# A nanobody against thioredoxin domain-containing protein 17

The target was thioredoxin domain-containing protein 17 from Cicadellidae.

Target sequence: MVVKHTVEGYEEYLKLLKELEEKKAKVYILFTGSLNNQGVSWCPDCVQAEPAIEEVVNKLPDTVVFVKVLVGNREFWKDKECPFRKDKKVHLSSLPTIVKWNNPERLEGNDFANKEIIEMAFEEDL

Starting nanobody, numbered sequentially along the chain: QVQLVESGGGVVQPGRSLRLSCAASGSTSSIFIMGWYRQAPGKQRELVASIYVSGGDTNYADSVKGRFTISRDNSKNTMYLQMNSLKPEDTAVYYCYAFTAEPGSSWDTEFKDYWGQGTQVTVSS

Backbone model:
């Protein structure tokens, strides 16, 4: 069963990915909005996409690490100085975004409207 | 809890071979990746080789490719490093390493690192 792990914030994201890269782990990353005090995400597109993403992720083998990165609250994300937006590797422009680490392939925007497109992003591991 | 015990280190001449062993015990079902790191005097610890427990995919440092081979015997929970064509630059303390992740359906999995005590490898004429 896939190894699932959650971190929150840019600093924790950097620490985790440096460790996983050093160990040569095969990593997929979901960037998504953080949860409010009631455990609900402020990101409507993230909430809408979550069931399809979870279904595909749960099919992944235990040779894959799937990391959920909670980017912060809505104010933090909308700031033009948001470190996830300025990061030279990921340059996030929207949420949710899925990245295959050290690979140009990513899912964003309307890609999440179609479960088959989501499945294609993980095709080599399904 | 995982315990790692290395063996097989020693002093050898350049061009010779050694085989290191690492026996794992305890909660070994949580081991995700195993590997070997080494640390030479005055240098930082560096990855030498790693192996995925499931599927057996391997990775090597550029400095050891073609000379070292990592392998694992699932029936004995033992990992090996076959070191051929040894060079003086390979002199270091070699540490067995395990990277664990608790299995489960939740996103609360923790990663943990486990290290052996190290075994000295000295390559000297």
């Amino acid at each position: 069963m896939v190894v699932k792990h959650t971190v929150e914030g840019y600093e924790e994201y950097l620490k985790l990915l440096k460790e996983l890269e050093e160990k040569k782990a095969k990593v997929y990353i979901l960037f998504t909005g953080s949860l409010n005090n009631q455990g609900v995400s402020w990101c409507p597109d993230c909430v809408q996409a979550e069931p399809a993403i979870e279904e595909v992720v749960n099919k992944l083998p235990d040779t894959v690490v799937f990391v959920k990165v909670l980017v912060g609250n809505r104010e933090f994300w909308k700031d033009k100085e948001c470190p996830f937006r300025k990061d030279k590797k990921v340059h996030l422009s929207s949420l949710p975004t899925i990245v295959k680490w050290n690979n140009p392939e990513r899912l964003e925007g309307n890609d999440f409207a179609n479960k088959e497109i989501i499945e294609m992003a993980f095709e080599e591991d399904l | 809890q995982v315990q790692l015990v290395e063996s097989g280190g020693g002093v050898v001449q350049p061009g010779r071979s050694l085989r290191l062993s690492c026996a794992a015990s305890g909660s070994t079902s949580s081991i995700f990746i195993m590997g070997w790191y080494r640390q030479a005097p005055g240098k930082q610890r560096e990855l030498v080789a790693s192996i995925y427990v499931s599927g057996g995919d391997t990775n090597y440092a550029d400095s050891v490719k073609g000379r070292f081979t990592i392998s694992r015997d699932n029936s004995k929970n033992t990992m090996y490093l076959q070191m051929n064509s040894l060079k003086p630059e390979d002199t270091a303390v070699y540490y067995c390493y395990a990277f664990t992740a608790e299995p489960g359906s939740s996103w609360d999995t923790e990663f943990k690192d486990y290290w052996g005590q190290g075994t000295q490898v000295t390559v000297s004429s």

All structures and binding effects described here were predicted by computation, and none was measured.

## 1. F32→L

The first swap, F32→L, replaced a CDR1 ring that rested on target V3, T63 and V65. The mutant underperformed the starting design in silico and was dropped. It could not be placed reliably on the target, perhaps because leucine covered this patch less fully than an aromatic ring.

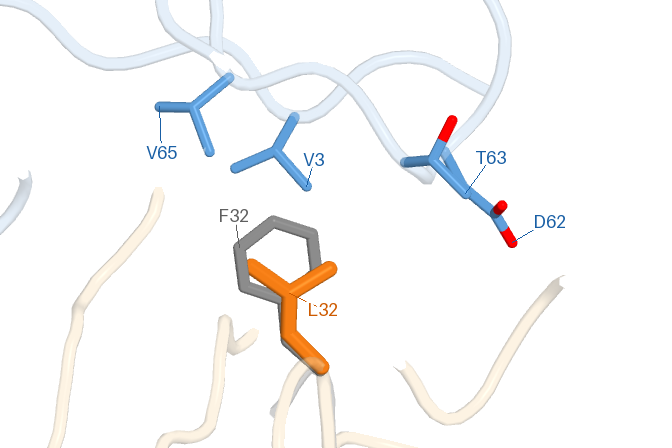
F32→L is shown near target V3, D62, T63 and V65, with the old side chain gray, the new one orange and target residues blue. The close-ups each come from a single predicted structure, whose polar contacts are dashed; the discussion ignores those that don't recur across predictions.

## 2. S106→M

In CDR3, S106→M lengthened a residue that only grazed target K4. The swap was predicted to be deleterious, and serine stayed. No dependable model of the complex emerged, though a long nonpolar chain may have been a poor neighbor for the lysine's charge.

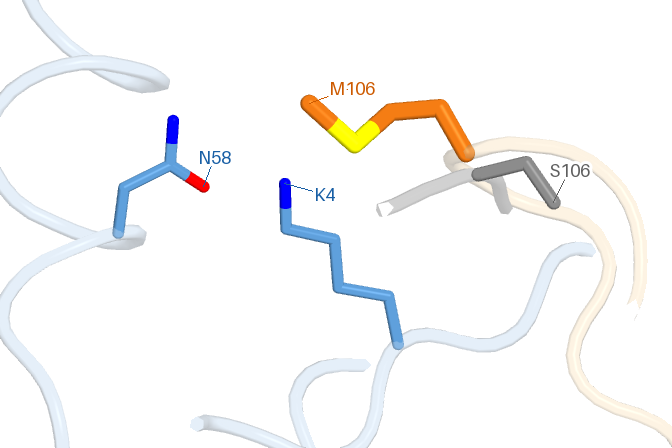
S106→M is shown with target K4 and N58.

## 3. I33→F and S105→Q

This mutant combined I33→F in CDR1 with S105→Q in CDR3. I33 had leaned on target A25, while the backbone of S105 hydrogen-bonded to target K4. Together the swaps were expected to hurt, and neither was kept. The binding geometry was uncertain. Crowding by the larger ring was plausible, but either swap could have been responsible.

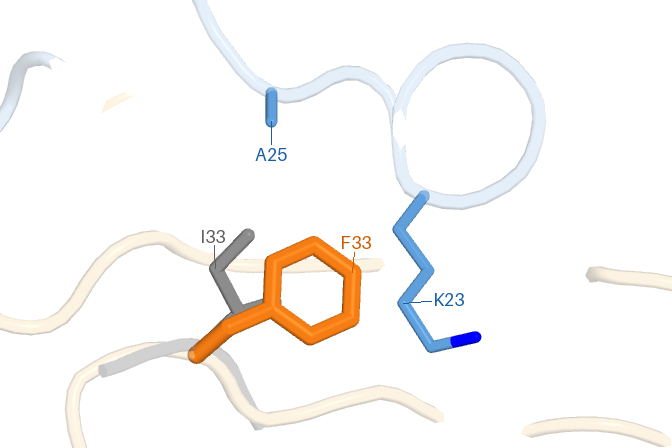
I33→F is laid onto the earlier design's pose, beside target K23 and A25.

## 4. Y52→H and S106→D

Y52→H in CDR2 was paired with S106→D. The tyrosine had hydrogen-bonded to the backbone of target K24 and K26 and lain against A25 and T63, while the serine brushed target K4. The pair was predicted to stabilize the complex, and this mutant became the working design.

H52 retained only the bond to the target's K24 backbone. D106 formed a salt bridge with target K4, although it also approached the like-charged target E54. Elsewhere, binder I33 gained contact with target K23, binder T109 settled against target V3 and H5, and binder F111 lost target L20. The new charge pair probably contributed, but this mutant could not divide the credit.

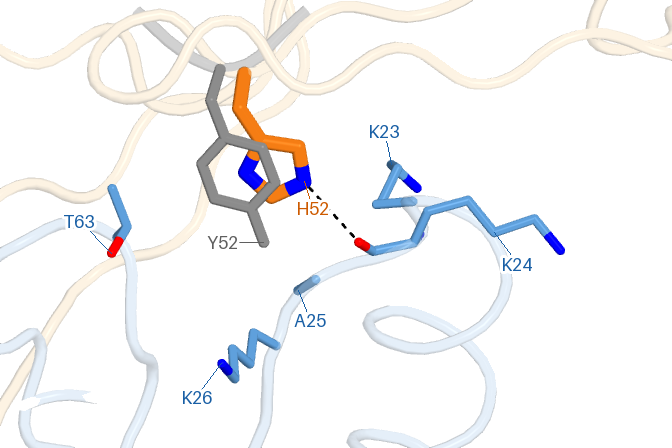
Y52→H is shown among target K23, K24, A25, K26 and T63.

## 5. I33→R

I33→R put a long cation in place of a compact side chain touching target K23 and A25. The mutant was expected to be a weaker binder and was set aside. R33 hydrogen-bonded to the backbone of target K23 and lay against K24, but binder H52 and S54 lost their bonds to target K24 and D62, respectively. Accommodating arginine seemed to disturb the neighboring CDR2 contacts.

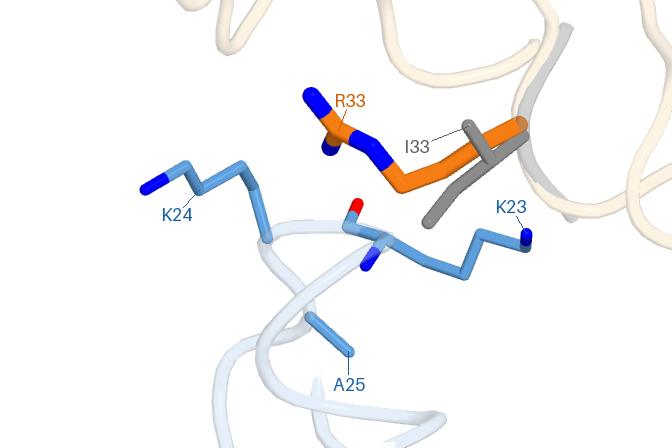
I33→R is shown beside target K23, K24 and A25.

## 6. F32→V and Y97→F

F32→V removed the ring lying on target V3, T63 and V65, and Y97→F took the hydroxyl from a CDR3 residue that both touched and hydrogen-bonded to target K23. The combination was predicted to destabilize the complex severely and was discarded. No credible pose was found. Lost aromatic coverage, the missing hydrogen bond or both may have been responsible.

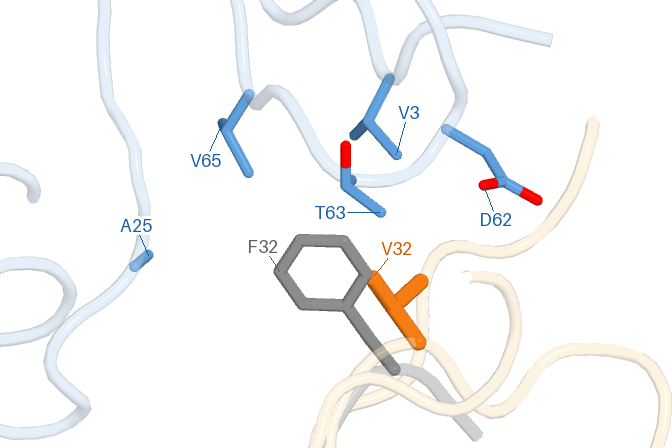
F32→V is shown with target V3, A25, D62, T63 and V65.

## 7. N59→Y and D108→L

N59→Y altered a CDR2 contact with target K24, and D108→L changed a CDR3 residue at the fringe of target K4 and H5. This mutant outperformed the working design in silico and replaced it. Both new residues kept the same partners, while binder W107 lost contact with target H5. The contacts did not explain the gain, although tyrosine might have offered a broader surface to the lysine's hydrocarbon stem.

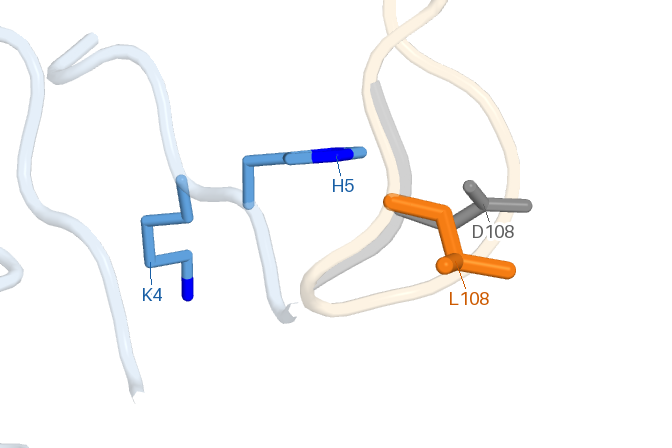
D108→L is shown near target K4 and H5.

## 8. H52→Y

H52→Y restored the original residue at a position where histidine, in the latest model, only skimmed target T63. The reversal was expected to hurt, so histidine remained. Tyrosine regained its hydrogen bonds to the backbone of target K24 and K26 and rested on T63. This single swap thus favored histidine despite tyrosine's richer contacts, for reasons the structures did not reveal.

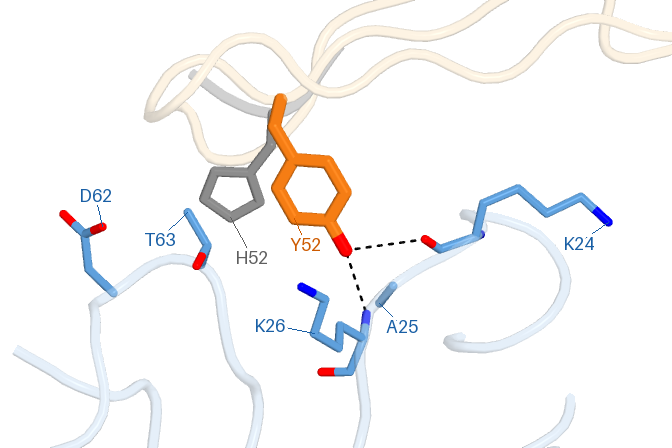
H52→Y is shown among target K24, A25, K26, D62 and T63.

## 9. G104→V

G104→V added a branched side chain at a CDR3 position with no persistent target contact. It was predicted to be beneficial and entered the working design. Valine found no lasting partner either, so any explanation was indirect. It may have restricted a flexible loop to shapes suited to binding.

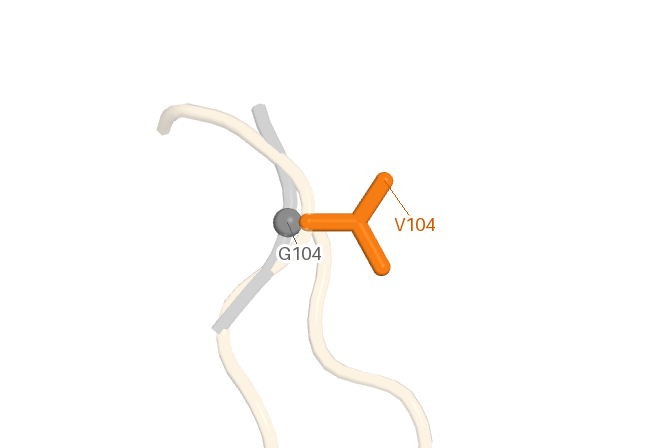
G104→V is shown with no target residue close enough to draw.

## 10. F32→Y and Y59→W

F32→Y and Y59→W enlarged two aromatic residues, the first lying on target V3, T63 and V65 and the second on target K24. The predicted effect was roughly neutral, and the working design went unchanged. Y32 preserved the old contacts, reached target A25 and hydrogen-bonded to the backbone of target K26 and T63. W59 stayed on target K24. Both sites appeared to tolerate another aromatic residue, although opposing effects could have cancelled.

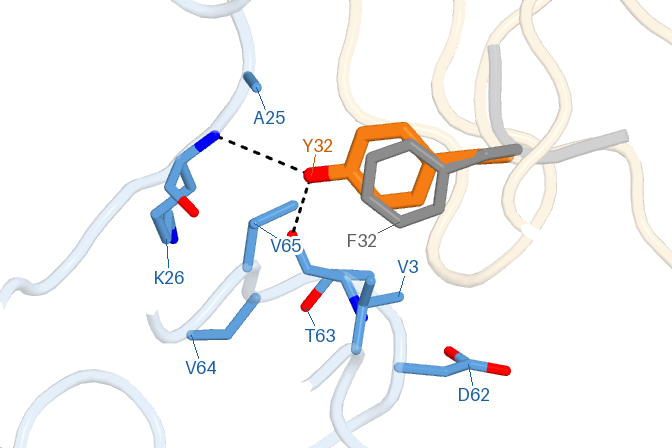
F32→Y is shown with target V3, A25, K26, D62, T63, V64 and V65.

## 11. L108→S and F111→P

Within CDR3, L108→S changed a marginal contact with target K4 and H5, and F111→P replaced a ring seated against target V3, H5 and L16. Expected to be a far weaker binder, the mutant was not pursued. Its position on the target was unresolved. Proline probably sacrificed nonpolar contact and may have distorted the loop, but serine's share of the loss was unknown.

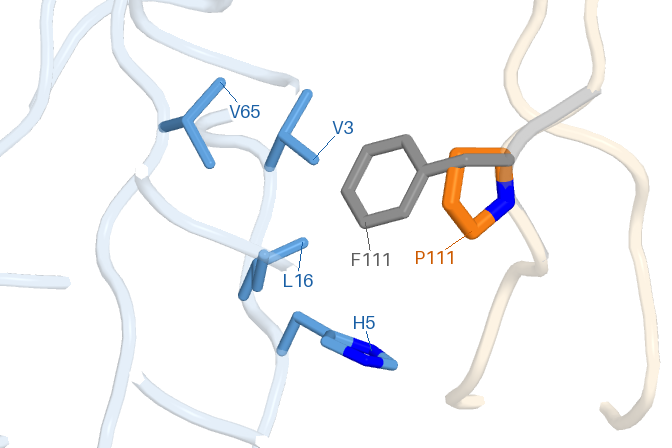
F111→P is laid onto the earlier design's pose, near target V3, H5, L16 and V65.

## 12. W107→R and L108→D

W107→R and L108→D introduced adjacent charges into CDR3. W107 had lain against target K4, E54, V57, F66 and K68, hydrogen-bonding to E54 and, through its backbone, to target T6. L108 had only brushed target K4 and H5. The mutant underperformed by a wide margin in silico and was dropped.

R107 formed a salt bridge with target E54, and D108 hydrogen-bonded to target H5 and the T6 backbone. Binder T109 and F111 also gained contacts, but the tryptophan's packing vanished, as did the bridge from binder D106 to target K4. The new polar pairs apparently could not replace the broad indole surface.

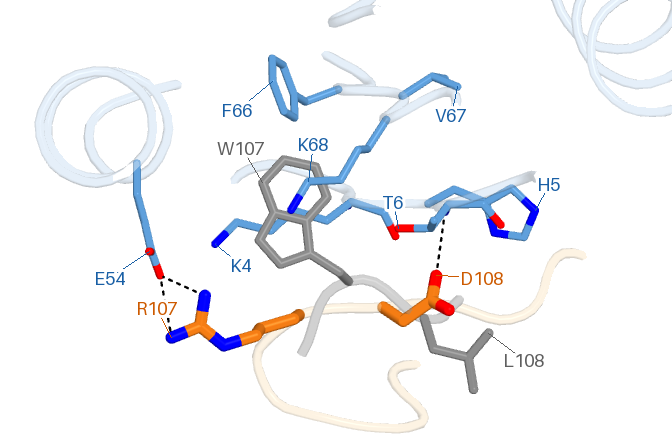
W107→R and L108→D are shown with target K4, H5, T6, E54, F66, V67 and K68.

## 13. S50→P and Y97→N

S50→P changed a CDR2 residue that scarcely reached target K23 and K24, while Y97→N shortened one that touched and hydrogen-bonded to target K23. The swaps were expected to help, and both joined the working design.

P50 settled against target K24. N97 kept a hydrogen bond to target K23 and binder framework residue Y37 gained one, while binder H52 lost a bond to the target's K24 backbone. The smaller asparagine may have let Y37 reach the lysine, though neither swap was tested alone.

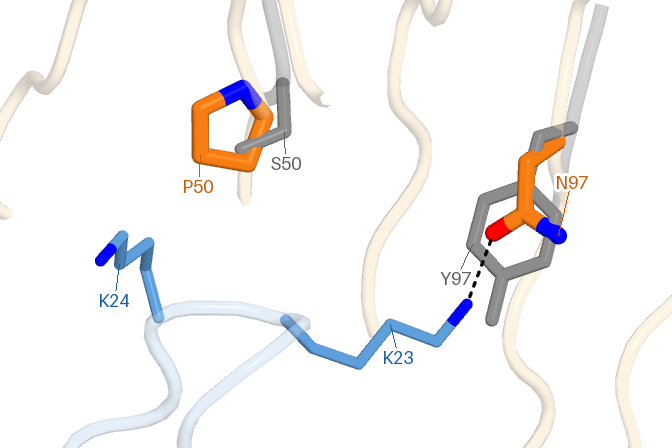
S50→P and Y97→N are shown beside target K23 and K24.

## 14. F99→L and D113→G

F99→L and D113→G altered two CDR3 residues facing a target helix. F99 had covered target E19, L20 and K23, and D113 had formed a salt bridge with K23 while lying near the like-charged E19. The pair was predicted to be strongly deleterious and was rejected. No trustworthy pose resulted. Any relief of repulsion was presumably outweighed by losing the ring, the salt bridge or both.

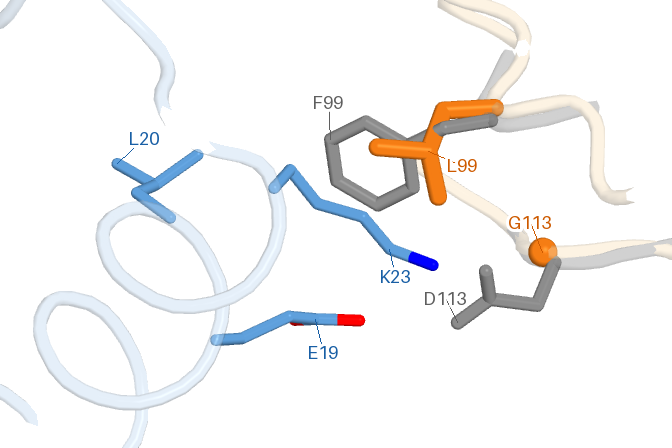
F99→L and D113→G are laid onto the earlier design's pose, beside target E19, L20 and K23.

## 15. P50→I and F99→K

P50→I replaced the proline against target K24, and F99→K replaced the ring over target E19, L20 and K23. A large destabilization of the complex was predicted, leaving the working design as it was. The mutant had no well-defined placement. Lysine may have been ill suited to the target's nonpolar L20 and positive K23, though isoleucine could also have contributed.

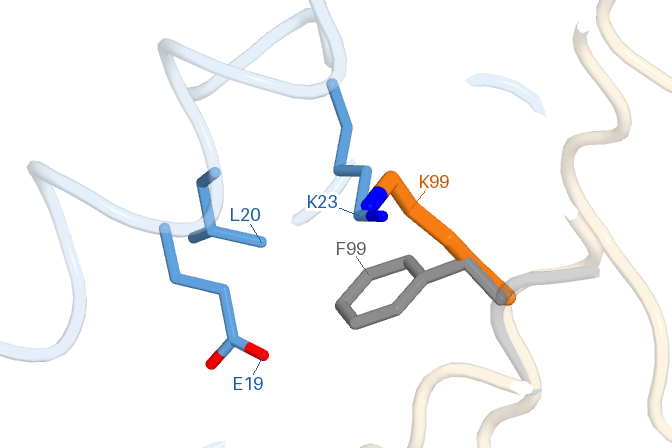
F99→K is laid onto the earlier design's pose, near target E19, L20 and K23.

## What the predictions favored

The best design was mutant 13, which carried S50→P, Y52→H, N59→Y, Y97→N, G104→V, S106→D and D108→L. It far outperformed the starting nanobody in silico, and its interface was modelled with confidence.

Final sequence: QVQLVESGGGVVQPGRSLRLSCAASGSTSSIFIMGWYRQAPGKQRELVAPIHVSGGDTYYADSVKGRFTISRDNSKNTMYLQMNSLKPEDTAVYYCNAFTAEPVSDWLTEFKDYWGQGTQVTVSS

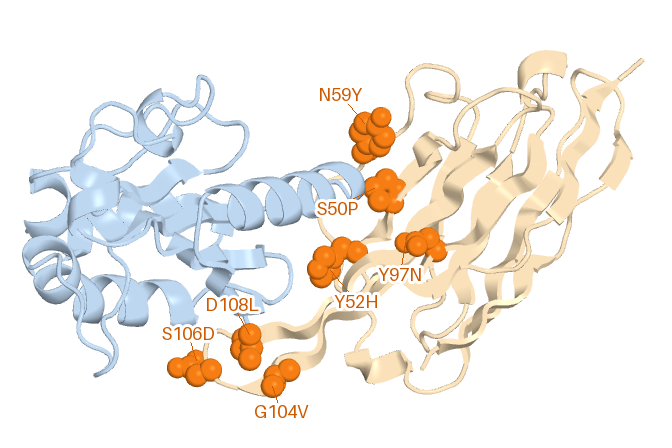
The final complex is shown with the target pale blue, the binder pale orange and side chains that differ from the start as orange spheres.

The predictions favored a binder built around aromatic side chains: F32 on target V3, T63 and V65; F99 on target E19, L20 and K23; W107 on target K4, E54, V57, F66 and K68; and F111 on target V3, H5 and L16. Every mutant that gave up one of these aromatic sites fared worse, although only position 32 was tested alone.

Polar contacts surrounded these rings. Binder W107 and T109 hydrogen-bonded along the target strand from K4 to T6, and binder S54 bonded to target D62. Acidic residues at binder positions 106 and 113 paired with target K4 and K23, and the latter lysine also bonded to binder Y37 and N97. Target K24 rested against binder L47, P50 and Y59.

Single swaps favored histidine over tyrosine at binder position 52 and valine over glycine at 104. The predictions argued against larger residues at 33, methionine at 106, and trading aromatic surface for charge. Extra hydrogen bonds alone were no reliable sign of stronger predicted binding.